Tuning a nanobody against ribosomal protein uL24

The target is large ribosomal subunit protein uL24 from the Parcubacteria group: MNFRKGDRIKMMTGSDRGKAGAVLAAFPKERRIVAEGINVKKKHMRPRKQGQKGELVRMPMPFPASRAALVCGTCDKPTRVGRQSTEGGKARVCKKCGSTL

The starting nanobody, numbered sequentially along its chain, is: QVQLQESGGGLVQAGDSLRLSCAASGRIDELFAMGWFRQAPGKEREFVAGILVPVDSTHYADFVKGRFTISRDNVKNTVYLQMNSLKPEDTAVYYCAARGPSDDTDDEKNYNYWGQGTQVTVSS

Folding the sequences together gives this model.
């Protein structure tokens, strides 16, 4: 998985296509991420008793990481992630402009 | 691997307050949600309250009606259930539960990790 908390991403497929947001959490084992404003579910509080007023809450839910692309902070475009050897190991680099991600 | 340990249950009078605690240990960075379920004698276990770990967003079953509040201390990896204005019908074993990143149901089948439960008894 190429996403980290704090990365900017853009949705490339699905009902949120075109939306952008920051990654809030990454779950590499499940290949899912959570991002601001993405896959927001309205949770209806089901009325169990007559006369009860339900409460609507909005919650960003996990979605498959494959639906998103990393947005490069330098060229401000959705990009694929490359790897480049450095003194400390490998770094993520933007395949469009070569900047360190 | 996540371990959950509840505490804070007991016997109280109707109208009293009680705070339950749930300490989480192990691979807690794998968790998306934590929450509380309860099971009264002769009834199925039911959702009470939940918190989404990455965003601290909370939600509640309808019967709570603002009487219970879920909160989280991420330094101690502990989730609390503050229960106010308790009623005899709140008598149950309360379970802490946790799950990884799945679809957004509060059905107990989606929760992978469970505590042993703590008894709450509310007398009239």
């Amino acid at each position: 998985m190429n996403f980290r908390k704090g990365d900017r991403i853009k949705m490339m497929t699905g009902s949120d296509r075109g939306k952008a947001g920051a990654v809030l959490a990454a779950f590499p084992k499940e290949r899912r991420i959570v991002a601001e404003g993405i896959n927001v579910k309205k949770k209806h509080m089901r009325p169990r008793k007559q006369g009860q007023k339900g409460e609507l809450v909005r919650m960003p839910m996990p979605f498959p990481a494959s639906r998103a692309a990393l947005v490069c902070g330098t060229c401000d475009k959705p990009t694929r992630v490359g790897r480049q050897s450095t003194e400390g190991g490998k770094a993520r680099v933007c395949k469009k402009c070569g900047s360190t991600l | 691997q996540v371990q959950l340990q509840e505490s804070g249950g007991g016997l109280v009078q109707a109208g009293d307050s009680l705070r339950l605690s749930c300490a989480a240990s192990g691979r807690i960075d794998e968790l998306f949600a934590m929450g509380w379920f309860r099971q009264a004698p002769g009834k199925e276990r039911e959702f009470v309250a939940g918190i989404l770990v990455p965003v601290d967003s909370t939600h509640y079953a309808d019967f709570v009606k603002g009487r219970f509040t879920i909160s989280r201390d991420n330094v101690k990896n502990t989730v609390y259930l503050q229960m106010n204005s308790l009623k005899p019908e709140d008598t149950a074993v309360y379970y802490c539960a946790a799950r990884g990143p799945s679809d957004d149901t509060d059905d107990e089948k989606n929760y992978n990790y469970w505590g042993q439960g703590t008894q709450v008894t509310v007398s009239s």

Every structure and every effect on binding here is computed, not measured.

Problem: Binder Asp106, in CDR3, forms a salt bridge with target Lys43. Would the Asp106Glu variant outcompete the starting design, our first reference?

Solution: Plausibly not; they are predicted to be about evenly matched, so the reference stays. Glu106 only grazes Lys43, but keeping the negative charge may be enough.

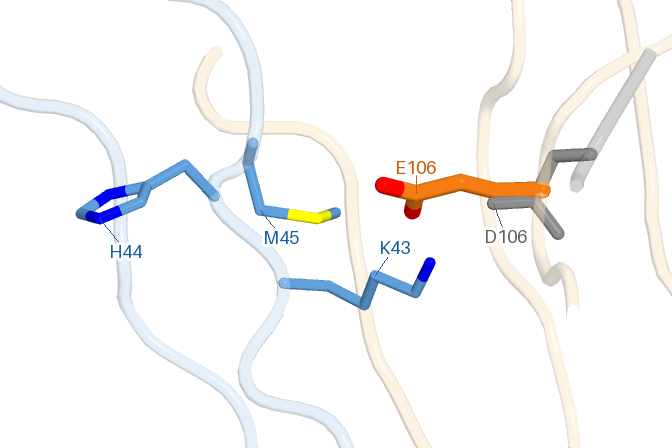
Asp106Glu with target Lys43, His44 and Met45, showing the old side chain in gray, the new in orange and target residues in blue. Dashes in these pictures mark polar contacts in a single prediction; the text counts only contacts that most of the models share.

Problem: Binder Thr105, in CDR3, has no steady target contact. Is Thr105Ile expected to increase affinity?

Solution: No; a large decrease is expected, and the swap is dropped. No reliable binding pose emerges, and the contacts do not explain why.

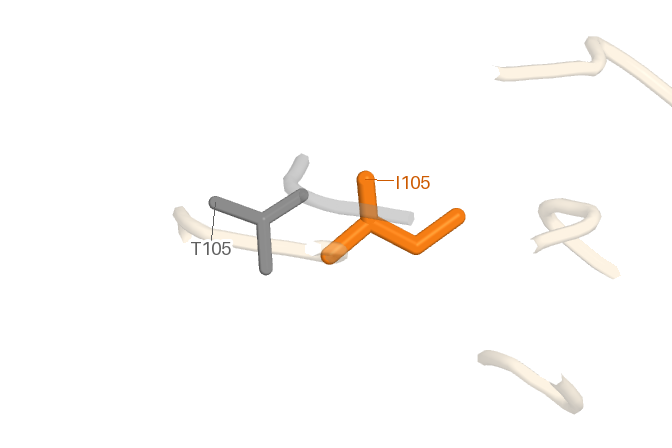
Thr105Ile, with no target residue near enough to draw.

Problem: In CDR3, binder Arg99 brushes target Met61, and binder Ser102 brushes target Met61 and Pro62. Which direction does binding move with Arg99Leu + Ser102Gly?

Solution: Sharply downward in the prediction, with no convincing placement, so neither swap is kept. Glycine may loosen the loop, but the two effects cannot be separated.

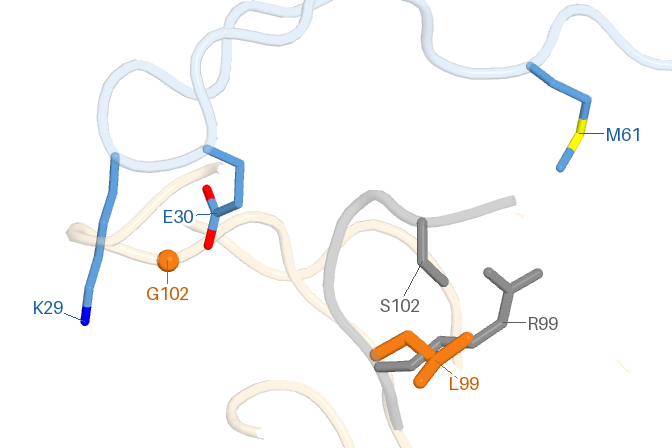
Arg99Leu + Ser102Gly laid onto the earlier pose, with target Lys29, Glu30 and Met61.

Problem: Asp106Ser puts a small, neutral side chain where the binder pairs with target Lys43. Does this variant bind less or more avidly than the reference?

Solution: Far less avidly, as modelled, and Asp106 stays. The pose becomes uncertain. Since glutamate is tolerated, the lost charge is the likely cause.

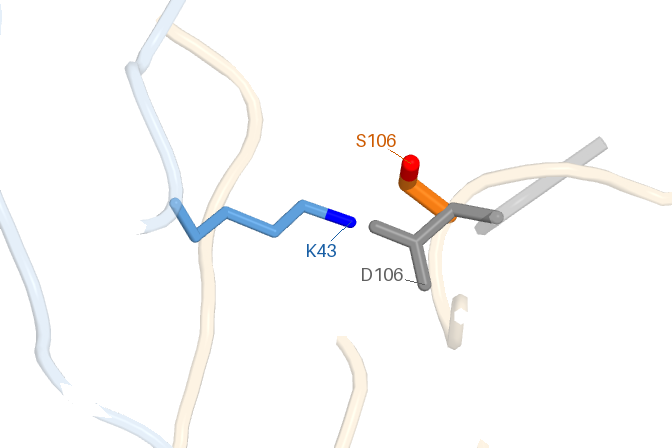
Asp106Ser laid onto the earlier pose, with target Lys43.

Problem: Binder His59, in CDR2, rests against target Lys43 and Met59. Would His59Glu outcompete the reference?

Solution: No, it is predicted to lose heavily and is set aside. No dependable pose remains. Despite the nearby lysine, a carboxylate may be a poor substitute for a ring lying against methionine.

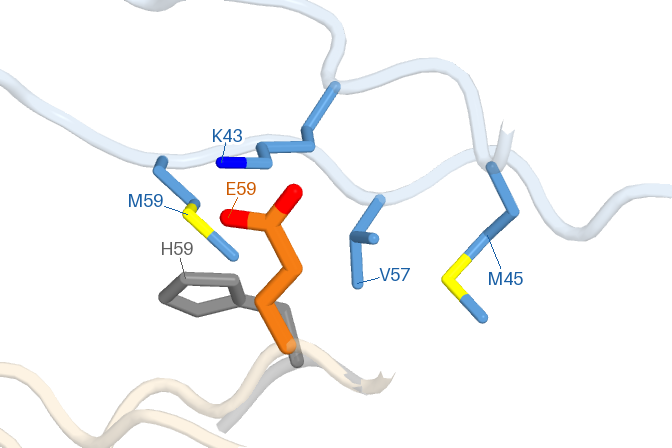
His59Glu laid onto the earlier pose, with target Lys43, Met45, Val57 and Met59.

Problem: Asp106Gly removes the binder side chain that bridges to target Lys43. Is it expected to increase affinity?

Solution: No; a steep fall is expected, and the reference holds. The binder has no clear placement. As with serine, the missing acid probably matters, perhaps compounded by a floppier backbone.

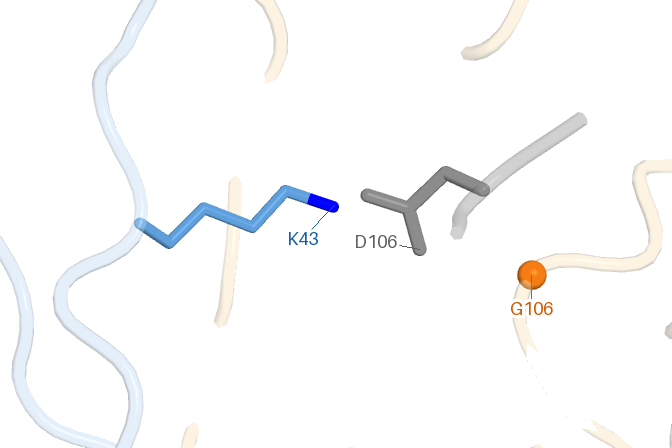
Asp106Gly laid onto the earlier pose, with target Lys43.

Problem: Neither Gly100 nor Thr105 in the binder's CDR3 touches the target consistently. Which way does binding move with Gly100Arg + Thr105Ile?

Solution: Far downward, by computation, and the pair is discarded. The pose is unreliable, as with Thr105Ile alone, so this round says little about the arginine.

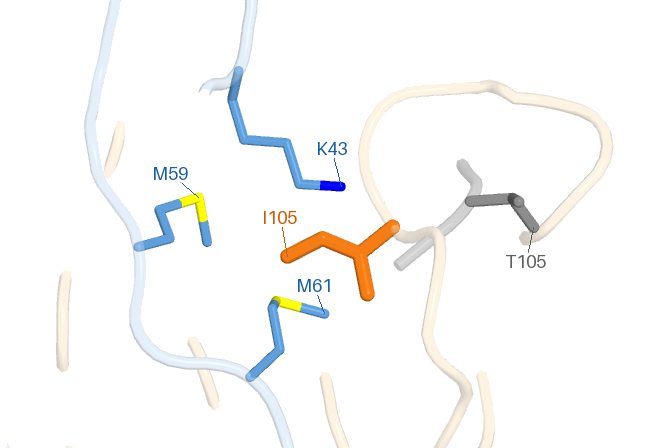
The Thr105Ile swap of this pair, with target Lys43, Met59 and Met61.

Problem: Binder Leu52, in CDR2, lies against target Met59. Does Leu52Arg bind less or more avidly than the reference?

Solution: Much less avidly, the prediction says, so Leu52 stays. No trustworthy pose is found, probably because a charged group suits the greasy methionine poorly.

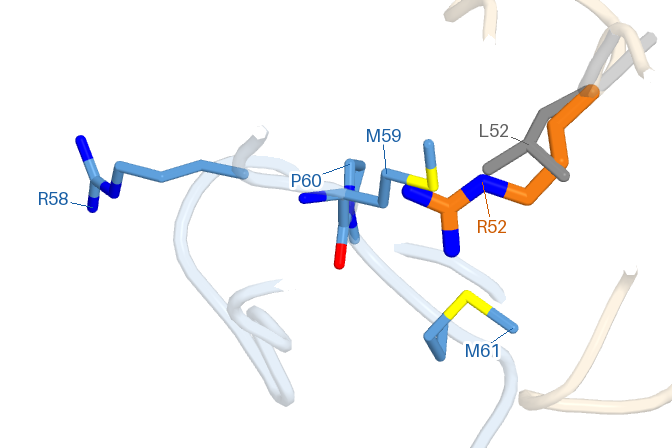
Leu52Arg laid onto the earlier pose, with target Arg58, Met59, Pro60 and Met61.

Problem: Binder Ser57, in CDR2, skims target Arg58 and Met59, while binder Asp106 pairs with target Lys43. Would Ser57Ile + Asp106Glu outcompete the reference?

Solution: Yes, by a wide predicted margin, and it becomes the reference. Ile57 settles against target Pro60, Glu106 lightly touches target Lys43 and Met59, and the backbone of binder Pro101 gains a hydrogen bond to target Arg32. Since Asp106Glu alone changes little, the gain probably comes from isoleucine covering the nonpolar proline ring.

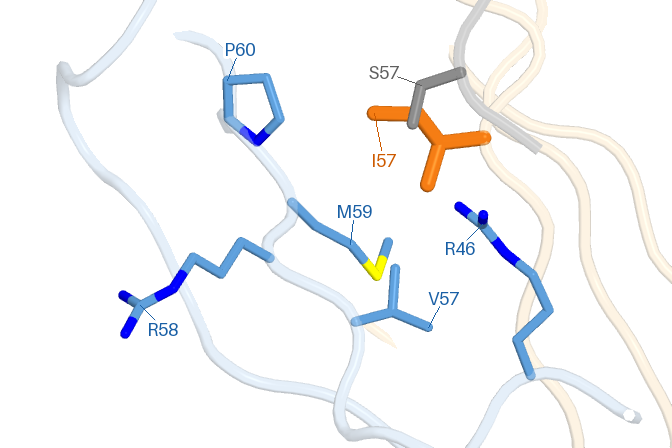
Ser57Ile with target Arg46, Val57, Arg58, Met59 and Pro60.

Problem: Binder Gly100 still makes no lasting target contact. Is Gly100Arg alone expected to increase affinity?

Solution: No; a decrease is expected, and glycine stays. Arg100 forms a salt bridge with target Glu30, but binder Pro101 loses its hydrogen bond to target Arg32. Replacing glycine may disturb the loop more than the new bridge repays.

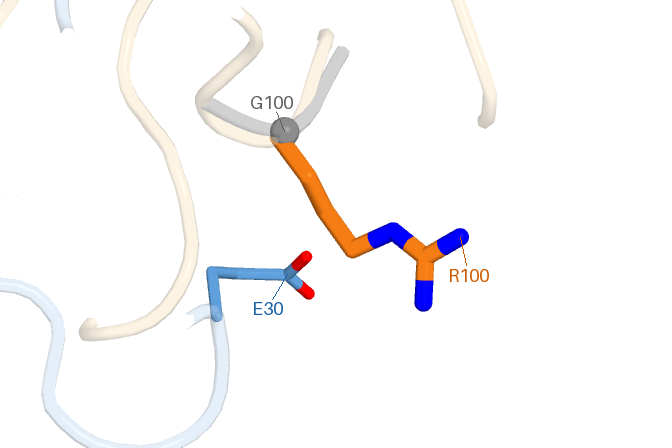
Gly100Arg with target Glu30.

Problem: Binder Arg99 makes only glancing contact with target Met61. Which direction does binding move with Arg99Met?

Solution: Upward in the prediction, making this the new reference. Met99 has no steady target contact, and binder Pro101 loses its hydrogen bond to target Arg32, so contacts do not explain the gain. Shedding a positive charge near a target rich in lysine and arginine may help.

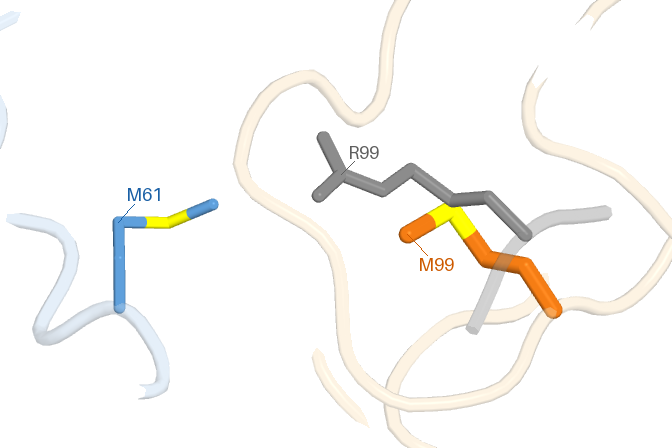
Arg99Met with target Met61.

Problem: Binder Leu52 and Ile57 sit against target Met59 and Pro60, respectively. Does Leu52Asp + Ile57Arg bind less or more avidly than the reference?

Solution: Far less avidly, as computed, and neither swap is kept. The pose is unresolved. Putting charges at two nonpolar contacts is the likely problem, though each swap's share is unknown.

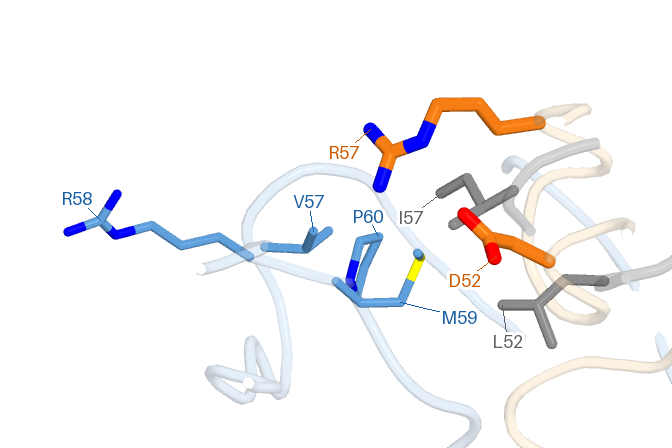
Leu52Asp + Ile57Arg with target Val57, Arg58, Met59 and Pro60.

Problem: Binder Phe32, in CDR1, nestles among target Phe27, Val34, Met61 and Pro62, and binder Ile57 covers target Pro60. Would Phe32Val + Ile57Leu outcompete the reference?

Solution: No, it is predicted to lose badly, and the reference stands. No credible pose appears. Valine may underfill the aromatic ring's place, although leucine's different branching could also contribute.

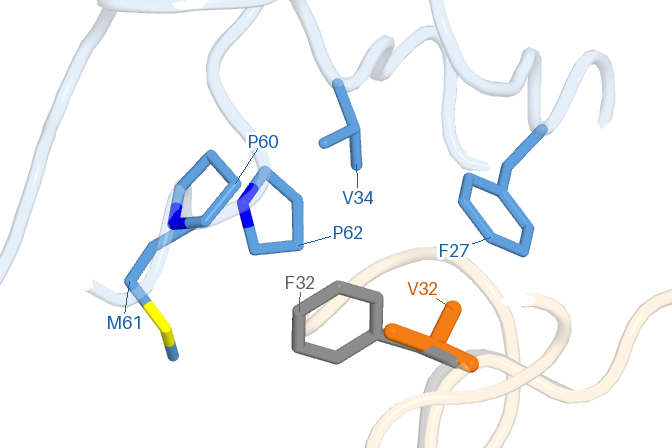
Phe32Val laid onto the earlier pose, with target Phe27, Val34, Pro60, Met61 and Pro62.

Problem: Binder Glu30, in CDR1, forms a salt bridge with target Lys29. Binder Pro101, in CDR3, presses against target Phe27, Glu30, Arg32 and Pro62. Is Glu30Tyr + Pro101Met expected to increase affinity?

Solution: No; a large decrease is expected, and both swaps are dropped. The binder's placement is uncertain. Losing the charge pair, the rigid proline or both could be responsible.

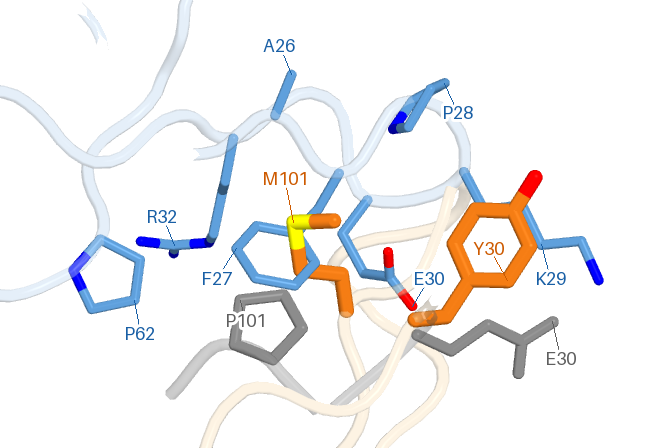
Glu30Tyr + Pro101Met laid onto the earlier pose, with target residues including Phe27, Lys29, Glu30, Arg32 and Pro62.

Problem: Leu52Glu places an acid where the binder's leucine meets target Met59. Which way does binding move?

Solution: Steeply downward, as modelled, with no reliable pose, so leucine remains. Arginine also fares poorly here, suggesting that this spot needs nonpolar packing and rejects either charge.

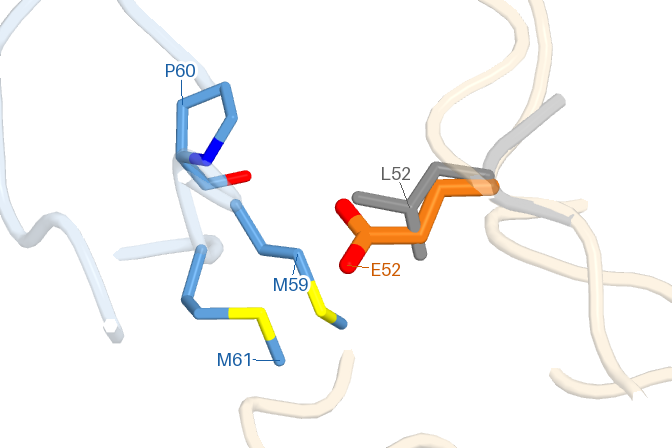
Leu52Glu laid onto the earlier pose, with target Met59, Pro60 and Met61.

Problem: Binder Thr58, in CDR2, just reaches target Val57, and binder Thr105 now grazes target Met59 and Met61. Does Thr58Met + Thr105Met bind less or more avidly than the reference?

Solution: Much less avidly, by prediction, and the pair is not kept. No firm pose emerges. Together with Thr105Ile, this hints that position 105 resists larger nonpolar side chains, but Thr58Met may share the blame.

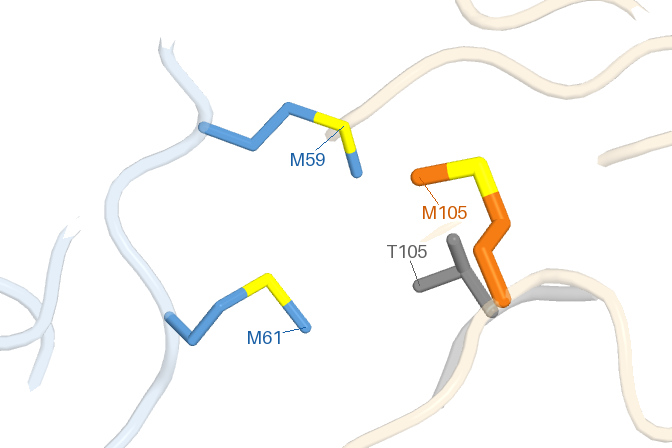
Thr105Met with target Met59 and Met61.

The best design overall carries Ser57Ile + Arg99Met + Asp106Glu. It is predicted to bind far better than the start, with moderate confidence in the modelled interface.

Its sequence is: QVQLQESGGGLVQAGDSLRLSCAASGRIDELFAMGWFRQAPGKEREFVAGILVPVDITHYADFVKGRFTISRDNVKNTVYLQMNSLKPEDTAVYYCAAMGPSDDTEDEKNYNYWGQGTQVTVSS

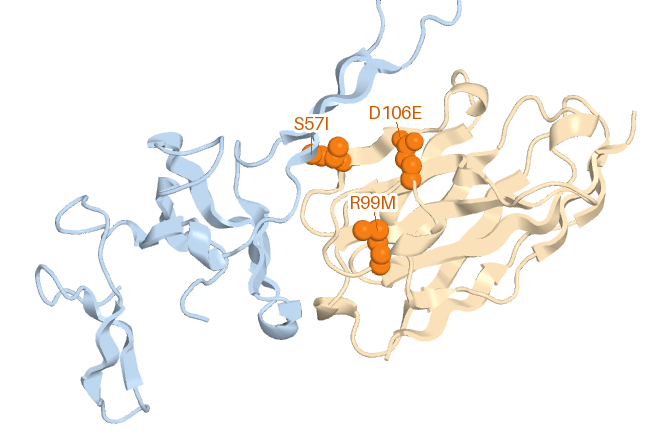
The final complex, with the target in pale blue, the binder in pale orange and side chains that differ from the start as orange spheres.

The predictions favor a binder that covers this target's nonpolar surface with well-fitted hydrophobic side chains. Binder Leu52 meets target Met59, Ile57 meets target Pro60, and the ring of His59 also lies against target Met59. The binder's aromatic Phe32 and rigid Pro101 share the patch around target Phe27 and Pro62. Both look worth keeping, although neither is changed on its own.

Around this core, the predictions favor acids facing the target's basic residues. In the final model, binder Glu30, Asp62, Asp103 and Glu106 form salt bridges with target Lys29, Arg46, Arg32 and Lys43, respectively. The evidence is strongest at position 106, where either acid serves and serine or glycine does not. At binder position 99, methionine is favored over arginine despite making no steady contact.

The predictions argue against a charge at binder position 52, glutamate at 59 and larger nonpolar replacements for Thr105. They also favor glycine over arginine at 100, even though arginine adds a salt bridge.